User: How does this minibinder sit on its target, a Solimonas protein of the polyketide cyclase/dehydrase and lipid transport family?

Target: MSAAAEAQALRFEHLVQINDPADVRIEALSREQLWRGLWLRAQAPKLFIPWLDEALIENLENGQLRRSLRFGSYEVRDIVHFEGDEAVRYEVQDSESGNRFELVMRIEEPAPQRLFVRFSYEAQSQDHRADNPLGDMVRSAYRHADEDTVFRIRQLAASGVLDAH

Starting design: EEEEEELERELFKLLREALRTFGRLVVLPLIFSFLDDIDDDDDDEDLIEELIEFFRRLLRRYRRRRRRR

Predicted complex (target, then binder):
Amino acid sequence: MSAAAEAQALRFEHLVQINDPADVRIEALSREQLWRGLWLRAQAPKLFIPWLDEALIENLENGQLRRSLRFGSYEVRDIVHFEGDEAVRYEVQDSESGNRFELVMRIEEPAPQRLFVRFSYEAQSQDHRADNPLGDMVRSAYRHADEDTVFRIRQLAASGVLDAH
Amino acid sequence: EEEEEELERELFKLLREALRTFGRLVVLPLIFSFLDDIDDDDDDEDLIEELIEFFRRLLRRYRRRRRRR
Repeated sequence: MSAAAEAQALRFEHLVQINDPADVRIEALSREQLWRGLWLRAQAPKLFIPWLDEALIENLENGQLRRSLRFGSYEVRDIVHFEGDEAVRYEVQDSESGNRFELVMRIEEPAPQRLFVRFSYEAQSQDHRADNPLGDMVRSAYRHADEDTVFRIRQLAASGVLDAH
Repeated sequence: EEEEEELERELFKLLREALRTFGRLVVLPLIFSFLDDIDDDDDDEDLIEELIEFFRRLLRRYRRRRRRR
């Protein structure tokens, strides 16, 4: 269990419910609105991270994005992959350490009117400690960040930004 | 025991603030980069304290930049 459990500690996911027809308190989003929100998160990251200093985004020939996101002297570089209107995959590679981080946001509709986003994380590191005491805390904080992203998408939907004009 | 619980609560609060400020793709690499730089001999409580200081400094810088806008 030990080695397999440690490998799974570097990979986690969180399913966020978007629509539930049995719960009238939840304001419904159309699938198109949800996709537009996820797409905008990649194409217009300042809508989700307002204090981002600079986003340099290059549209590649194959439909992917090459991005550089800068916070002062700190920079994150990623490649964004779009899988139709179904998923957005962010691939981050630290060129000096060789560490890789991947985030996938996938729309799932397992039943009529039941809409979800699955947030999937994979982190590969050669040098991290196997019994990282922060694992549960980090995963919990990330689950909250997932919910914050959905909340932001709902805000954009309410303002009309996600509607076809 | 109680001290470690307090440190964990503080770090969790800072992590949530950092995630709201910088996003998931920034925070996780920062954590891994930080873990790569610290002494392997540090115990868990020392690690938590060092991360708290790291995120406090990072967030303070962010607030200064916000005031300039």

Reply: The binder has three helices. The first lies along the target helix carrying Met137, Ala141 and Ala145. The second reaches between target Tyr142 and strands bearing Phe71, Val76 and Phe101. The third meets target Pro133, Leu134, Trp51 and Asp53. All structures and outcomes here are computed, with nothing measured. Mutations always refer to the binder, and each variant is compared with the working design, the best so far.

User: What does Asp39→Trp/Arg66→Met do?

Reply: Binder Asp39 grazes target Arg129, and Arg66 rests on target Trp51. The pair is predicted to be damaging. Trp39 lies against target Asp127 and Arg129 and Met66 keeps its partner, but binder Leu47 loses target Pro133. These contacts don't clearly explain the decline.

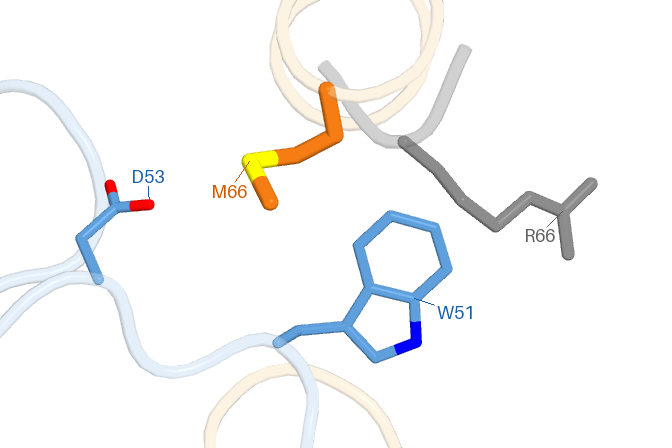
Arg66→Met near target Trp51 and Asp53, with the old side chain gray, the new one orange and target residues blue. The close-ups each come from a single predicted structure, whose polar contacts are dashed; the text counts only contacts that most of the models share.

User: And Phe22→Val/Leu30→Glu/Tyr62→Asn/Arg69→Phe?

Reply: The original residues meet target Phe71, Tyr74, Trp51 and Asp53, respectively, the last through a salt bridge. This variant comes out far behind in the prediction, with no reliable placement on the target. Stripping several greasy contacts at once may be too much, though no single mutation can be blamed.

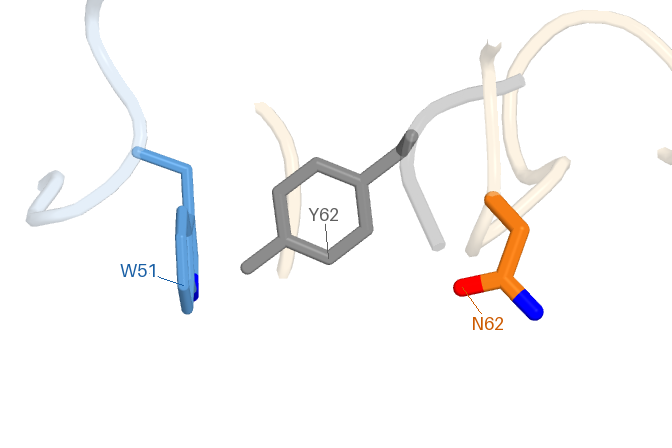
Tyr62→Asn beside target Trp51, with the variant overlaid on the earlier design's pose.

User: What about Arg24→Gln/Leu51→Trp?

Reply: Binder Arg24 forms a salt bridge with target Asp146 but sits near the like-charged Arg41, while binder Leu51 touches target Leu134. The variant is predicted to be advantageous and becomes the working design. Gln24 hydrogen-bonds to target Arg41, Asp146 and Thr149, and binder Trp51 stays on Leu134. An amide can both donate and accept hydrogen bonds, which may suit this mixed polar site, but either mutation could supply the gain.

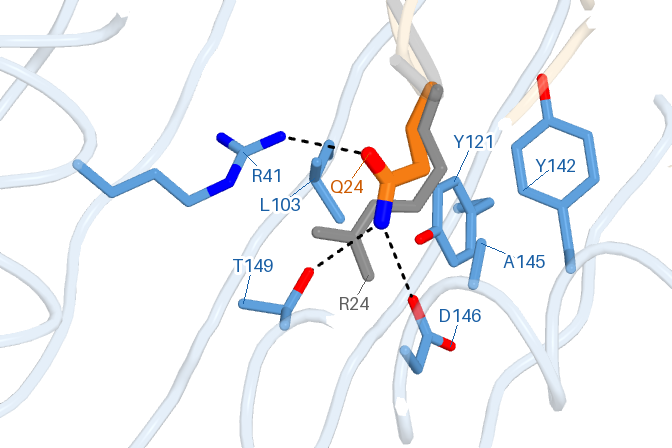
Arg24→Gln among target Arg41, Tyr142, Asp146 and Thr149.

User: How does Leu15→Glu/Arg20→Asn/Leu28→Asn/Arg63→Lys fare?

Reply: Binder Leu15 covers target Met137, Val138 and Ala141, and Leu28 meets target Phe101 and Ala123. Arg63 touches target Trp51, which Arg20 only brushes. The set is predicted to be severely damaging, leaving the binding pose uncertain. Putting polar groups into two hydrophobic patches is a likely cause.

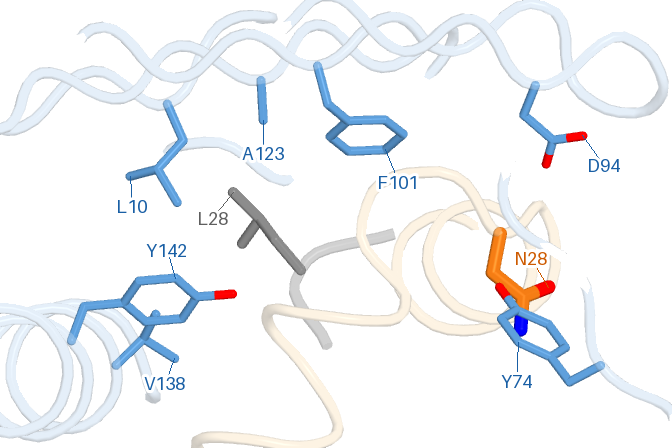
Leu28→Asn near target Phe101, Ala123 and Tyr142, superimposed on the earlier design's pose.

User: What happens with Gln24→Leu/Leu28→Phe/Leu30→Ile/Arg65→Leu?

Reply: Binder Gln24 holds its hydrogen bonds, Leu28 sits against target Phe101, Leu30 touches target Tyr74, and Arg65 skims target Gly72 and Ser73. The prediction puts this variant behind. Phe28 reaches more of the target, but Ile30 and Leu65 make no lasting contact. Leu24 cannot form side-chain hydrogen bonds, which may leave the target's polar groups unsatisfied.

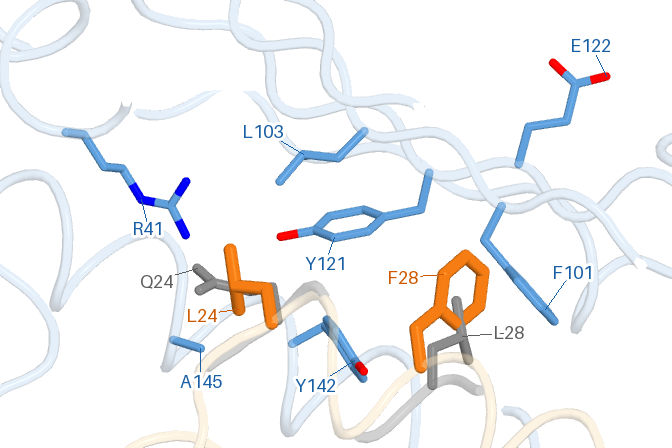
Gln24→Leu and Leu28→Phe near target Arg41, Phe101, Tyr121 and Tyr142.

User: And Phe22→Leu/Leu28→Met?

Reply: Binder Phe22 leans on target Phe71, and Leu28 on target Phe101 and Ala123. Both mutations together are predicted to be tolerated, with no real gain, so the working design stays. Those contacts survive, with Leu22 adding target Trp51 and Met28 adding Tyr121 and Tyr142. Medium-sized hydrophobic side chains seem sufficient at both sites.

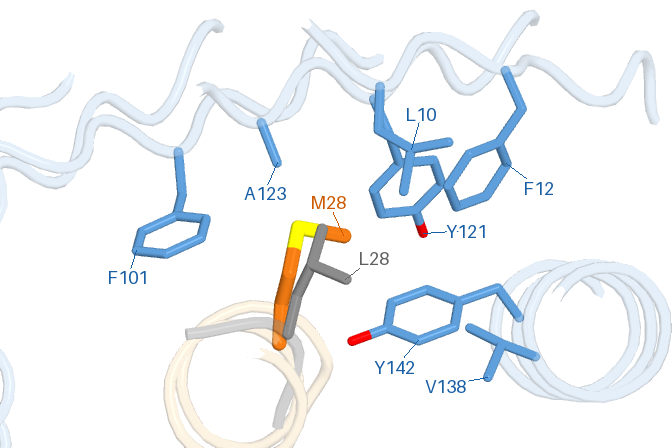
Leu28→Met among target Phe101, Tyr121, Ala123 and Tyr142.

User: What does Leu19→Lys/Leu35→Phe give?

Reply: Binder Leu19 nestles against target Ala141, Tyr142 and Ala145, and Leu35 touches target Asn132. The pair falls far behind in the prediction, and no trustworthy pose emerges. Burying lysine's charge against that nonpolar helix face is the more plausible problem, although it is not tested alone.

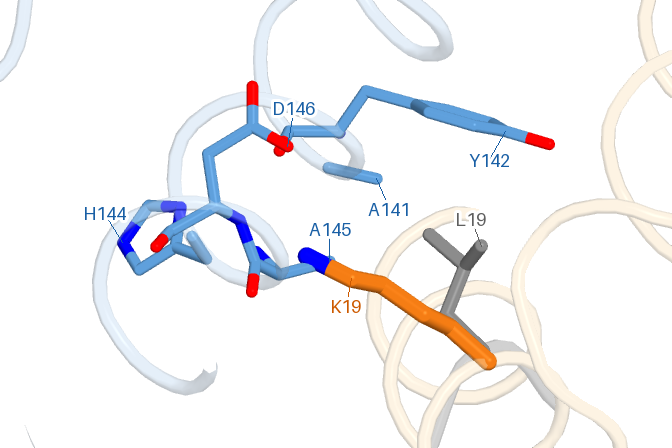
Leu19→Lys near target Ala141, Tyr142 and Ala145, placed on the earlier design's pose.

User: How about Leu11→Trp/Arg20→Thr?

Reply: Binder Leu11 meets target Leu134 and Met137, while Arg20 is marginal. This is predicted to be damaging. Thr20 remains marginal and Trp11 adds target Val138, but binder Leu15 loses Met137. The large ring may disturb how the first helix seats.

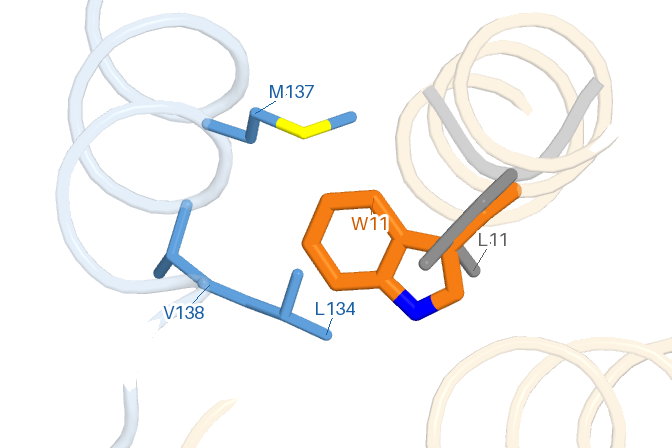
Leu11→Trp beside target Leu134, Met137 and Val138.

User: And Phe12→Met/Asp36→Glu?

Reply: Binder Phe12 covers target Met137, Ser140 and Ala141, and Asp36 lies near the like-charged target Asp127. The variant comes out level in the prediction and is not kept. Met12 retains the same partners, suggesting a ring is unnecessary. Glu36 gains a hydrogen bond to target Asn99 but remains near Asp127.

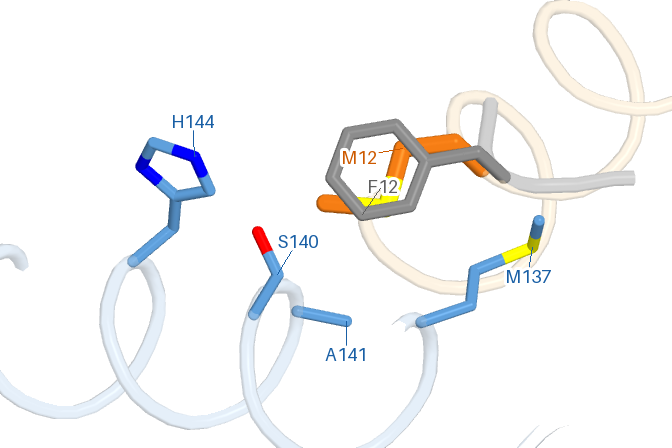
Phe12→Met against target Met137, Ser140 and Ala141.

User: What about Phe22→Tyr/Tyr62→Phe?

Reply: Both binder rings touch target Phe71, and Tyr62 also hydrogen-bonds to target Asp53 and the backbone of target Trp51. The exchange is predicted to be tolerated, leaving the working design unchanged. Phe62 loses the hydrogen bonds while both rings keep their aromatic partners, so packing appears to matter more than the hydroxyl.

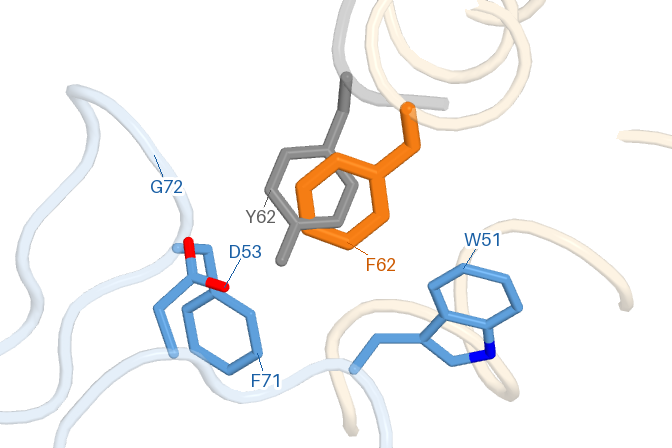
Tyr62→Phe near target Trp51, Asp53 and Phe71.

User: What does Glu4→Leu/Leu58→Val do?

Reply: Neither original residue makes sustained contact with the target. The pair comes out ahead in the prediction and joins the working design. Leu4 stays clear, while Val58 and binder Phe22 now touch target Tyr74, which binder Val26 releases. Repacking around that ring may help, though an indirect effect of Leu4 is possible.

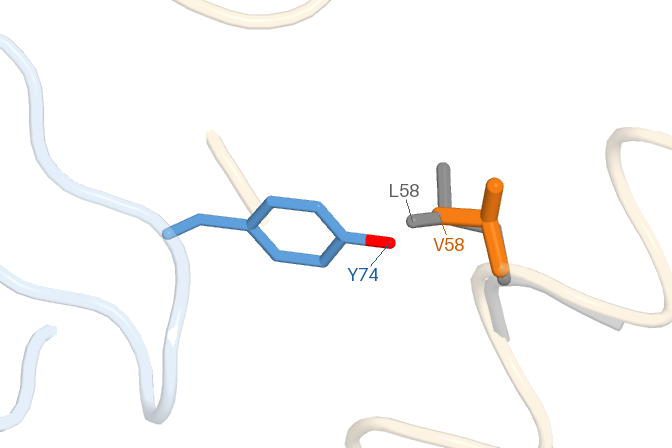
Leu58→Val beside target Tyr74.

User: And Phe12→Trp/Arg63→Asn?

Reply: Binder Phe12 spans target Met137, Ser140 and Ala141, and Arg63 now lies away from the target. The variant is predicted to be damaging. Trp12 trades Ser140 and Ala141 for target His144, perhaps being too bulky to settle in. Asn63 stays out of contact, but binder Arg66 loses its polar bonds to the target, so the cause is uncertain.

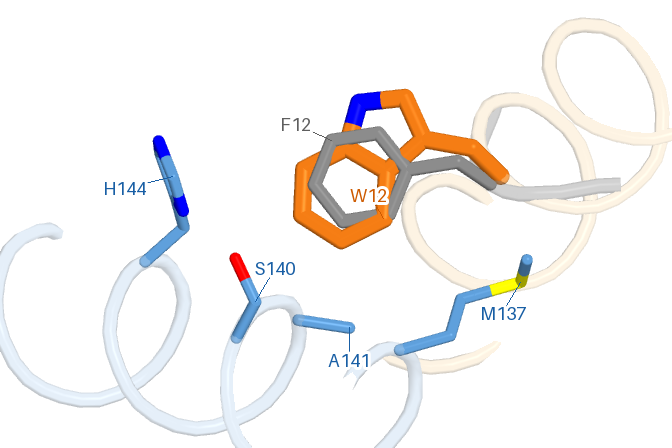
Phe12→Trp near target Met137, Ser140, Ala141 and His144.

User: How does Arg20→His/Leu35→Tyr fare?

Reply: Binder Arg20 sits at the fringe, and Leu35 now rests on target Pro133. The prediction is about unchanged, so neither is adopted. His20 only grazes target Trp51, while Tyr35 keeps Pro133 and adds target Arg129. Room for a ring here strengthens the suspicion that Lys19 undermines the earlier variant containing Phe35.

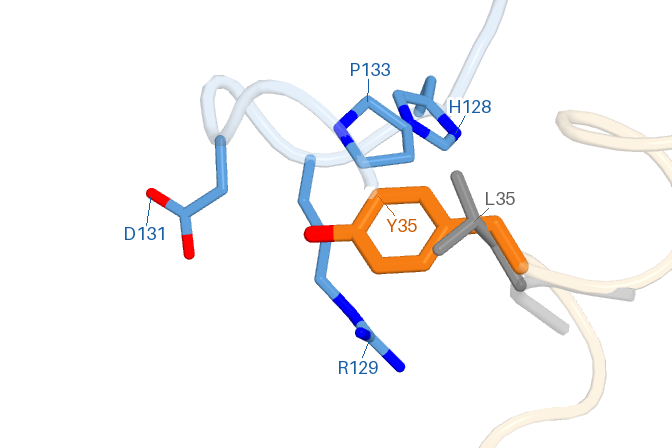
Leu35→Tyr beside target Arg129 and Pro133.

User: What happens with Thr21→Tyr/Leu25→Glu/Leu28→Trp/Phe32→Trp?

Reply: Binder Thr21 touches target Trp51, Leu25 sits against target Tyr90, Val92 and Leu103, and Leu28 and Phe32 share target Phe101 and Ala123. The variant comes out behind in the prediction. The new rings make extensive contacts, but Glu25 leaves the hydrophobic patch for salt bridges with target Arg41 and Arg67, close to the like-charged Asp78. Losing that patch, or crowding from the tryptophans, may outweigh the additions.

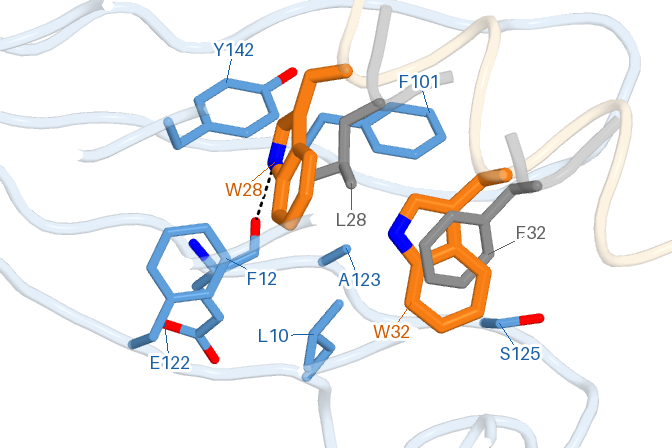
Phe32→Trp and Leu28→Trp near target Leu10, Phe101, Ala123 and Tyr142.

User: And Glu8→Lys/Arg66→Ser?

Reply: Binder Glu8 touches target Met137, and Arg66 bonds to target Asp53 and the backbone of target Trp51. The pair is predicted to be tolerated and is not carried forward. Lys8 keeps Met137, while Ser66 loses both bonds and only brushes Trp51. That salt bridge therefore looks dispensable.

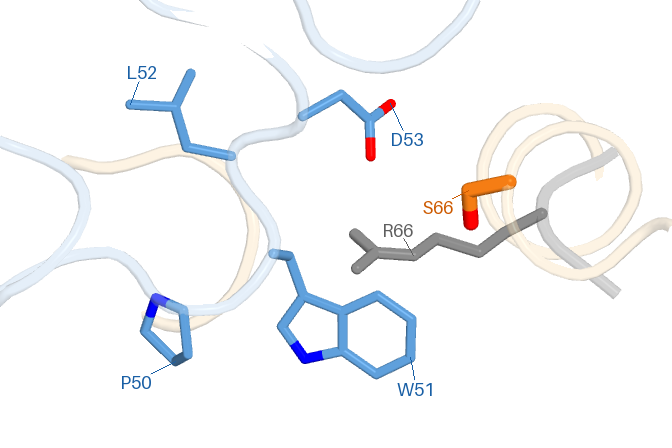
Arg66→Ser near target Trp51 and Asp53.

User: What about Leu11→Phe/Val27→Pro?

Reply: Binder Leu11 lies on target Leu134 and Met137, and Val27 just reaches target Tyr142. This is predicted to be severely damaging, and the binder's position becomes unreliable. Proline lacks a backbone amide hydrogen and could distort the second helix, while a ring at position 11 may add crowding.

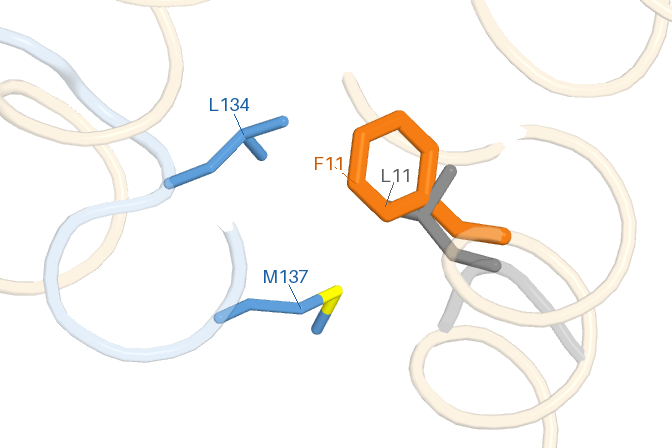
Leu11→Phe beside target Leu134 and Met137, overlaid on the earlier design's pose.

User: What does Leu15→Met/Leu28→Ala/Asp36→Glu/Val58→Asn give?

Reply: Binder Leu15 lines the target helix, Leu28 touches target Phe101 and hydrogen-bonds through its backbone to target Tyr142, Asp36 neighbors target Asp127, and Val58 meets target Tyr74. The prediction places this variant behind. Met15 keeps its partners and Glu36 bonds to target Asn99 and Ser125, but Asn58 leaves Tyr74, and both Ala28 and binder Gln24 lose their backbone bonds to Tyr142. An underfilled pocket and looser packing on Tyr74 may both contribute.

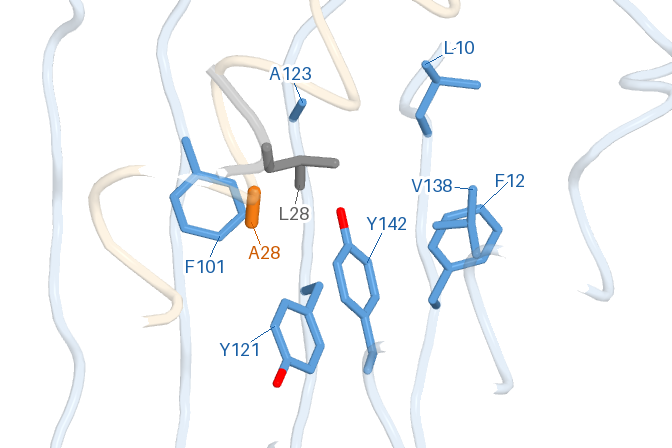
Leu28→Ala among target Phe101, Tyr121 and Tyr142.

User: And Thr21→Val/Val26→Met/Pro29→Met/Asp44→Glu?

Reply: Binder Thr21 touches target Trp51, Val26 meets target Phe71 and Val76, Pro29 meets target Phe101, and Asp44 is out of contact. The combination is predicted to be advantageous and becomes the working design. Val21 keeps its partner and Glu44 stays clear, while Met26 adds target Tyr74 and Met29 adds Val76 and Val92. Long, flexible side chains probably fill this hydrophobic surface better, though their share of the gain isn't isolated.

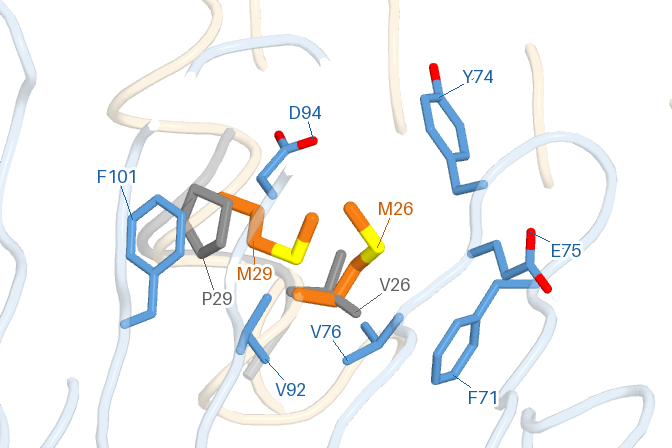
Val26→Met and Pro29→Met against target Phe71, Tyr74, Val76, Val92 and Phe101.

User: How does Gln24→Lys/Leu28→Met fare?

Reply: Binder Gln24 now hydrogen-bonds to target Arg41 and Thr149, and Leu28 contacts target Phe101 and Tyr142. The pair is predicted to be tolerated, without displacing the working design. Met28 reaches additional neighbors. Lys24 keeps Thr149 and forms a salt bridge with target Asp146, perhaps offsetting its closeness to Arg41, so a positive charge appears acceptable here.

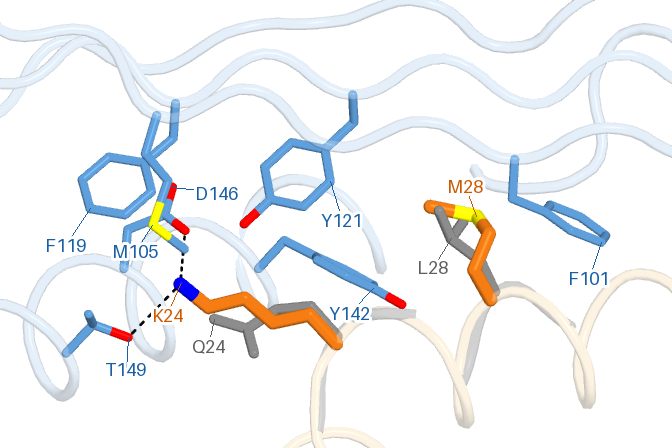
Gln24→Lys and Leu28→Met near target Phe101, Tyr142, Asp146 and Thr149.

User: Which design is best overall?

Reply: The one carrying Glu4→Leu/Thr21→Val/Arg24→Gln/Val26→Met/Pro29→Met/Asp44→Glu/Leu51→Trp/Leu58→Val. It comes out far ahead of the start in the prediction, with a confidently modelled interface.

Final design: EEELEELERELFKLLREALRVFGQLMVLMLIFSFLDDIDDDDDEEDLIEEWIEFFRRVLRRYRRRRRRR

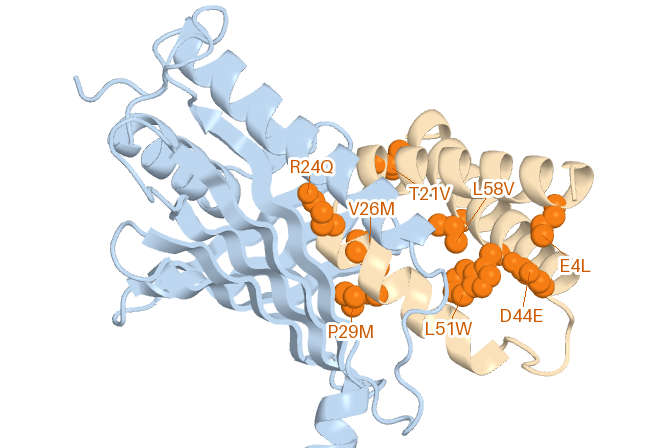
The final complex, with the target pale blue, the binder pale orange and side chains that differ from the start as orange spheres.

User: So what does this target want from a binder?

Reply: The predictions favor a hydrophobic second helix with a polar anchor. Binder position 24 suits glutamine or lysine, bonding within the target's Arg41, Asp146 and Thr149 cluster. Leu25, Met26, Met29, Phe32 and leucine or methionine at 28 cover the target's strands, notably Phe71, Val76, Val92 and Phe101.

Along the target helix from Met137 to Ala145, they favor leucines at binder positions 11, 15 and 19, with phenylalanine or methionine at 12. Hydrophobic residues at binder 22 and 58 meet target Tyr74, and a ring at 62 meets target Trp51. Binder positions 8, 20, 35 and 66 look more permissive.

Since the mutations come in groups, the cautions are inferences. The predictions argue against charges at binder 15, 19 and 25, leucine at 24, bulky rings at 11, tryptophan at 12, proline at 27, and small, polar or aromatic residues at 28.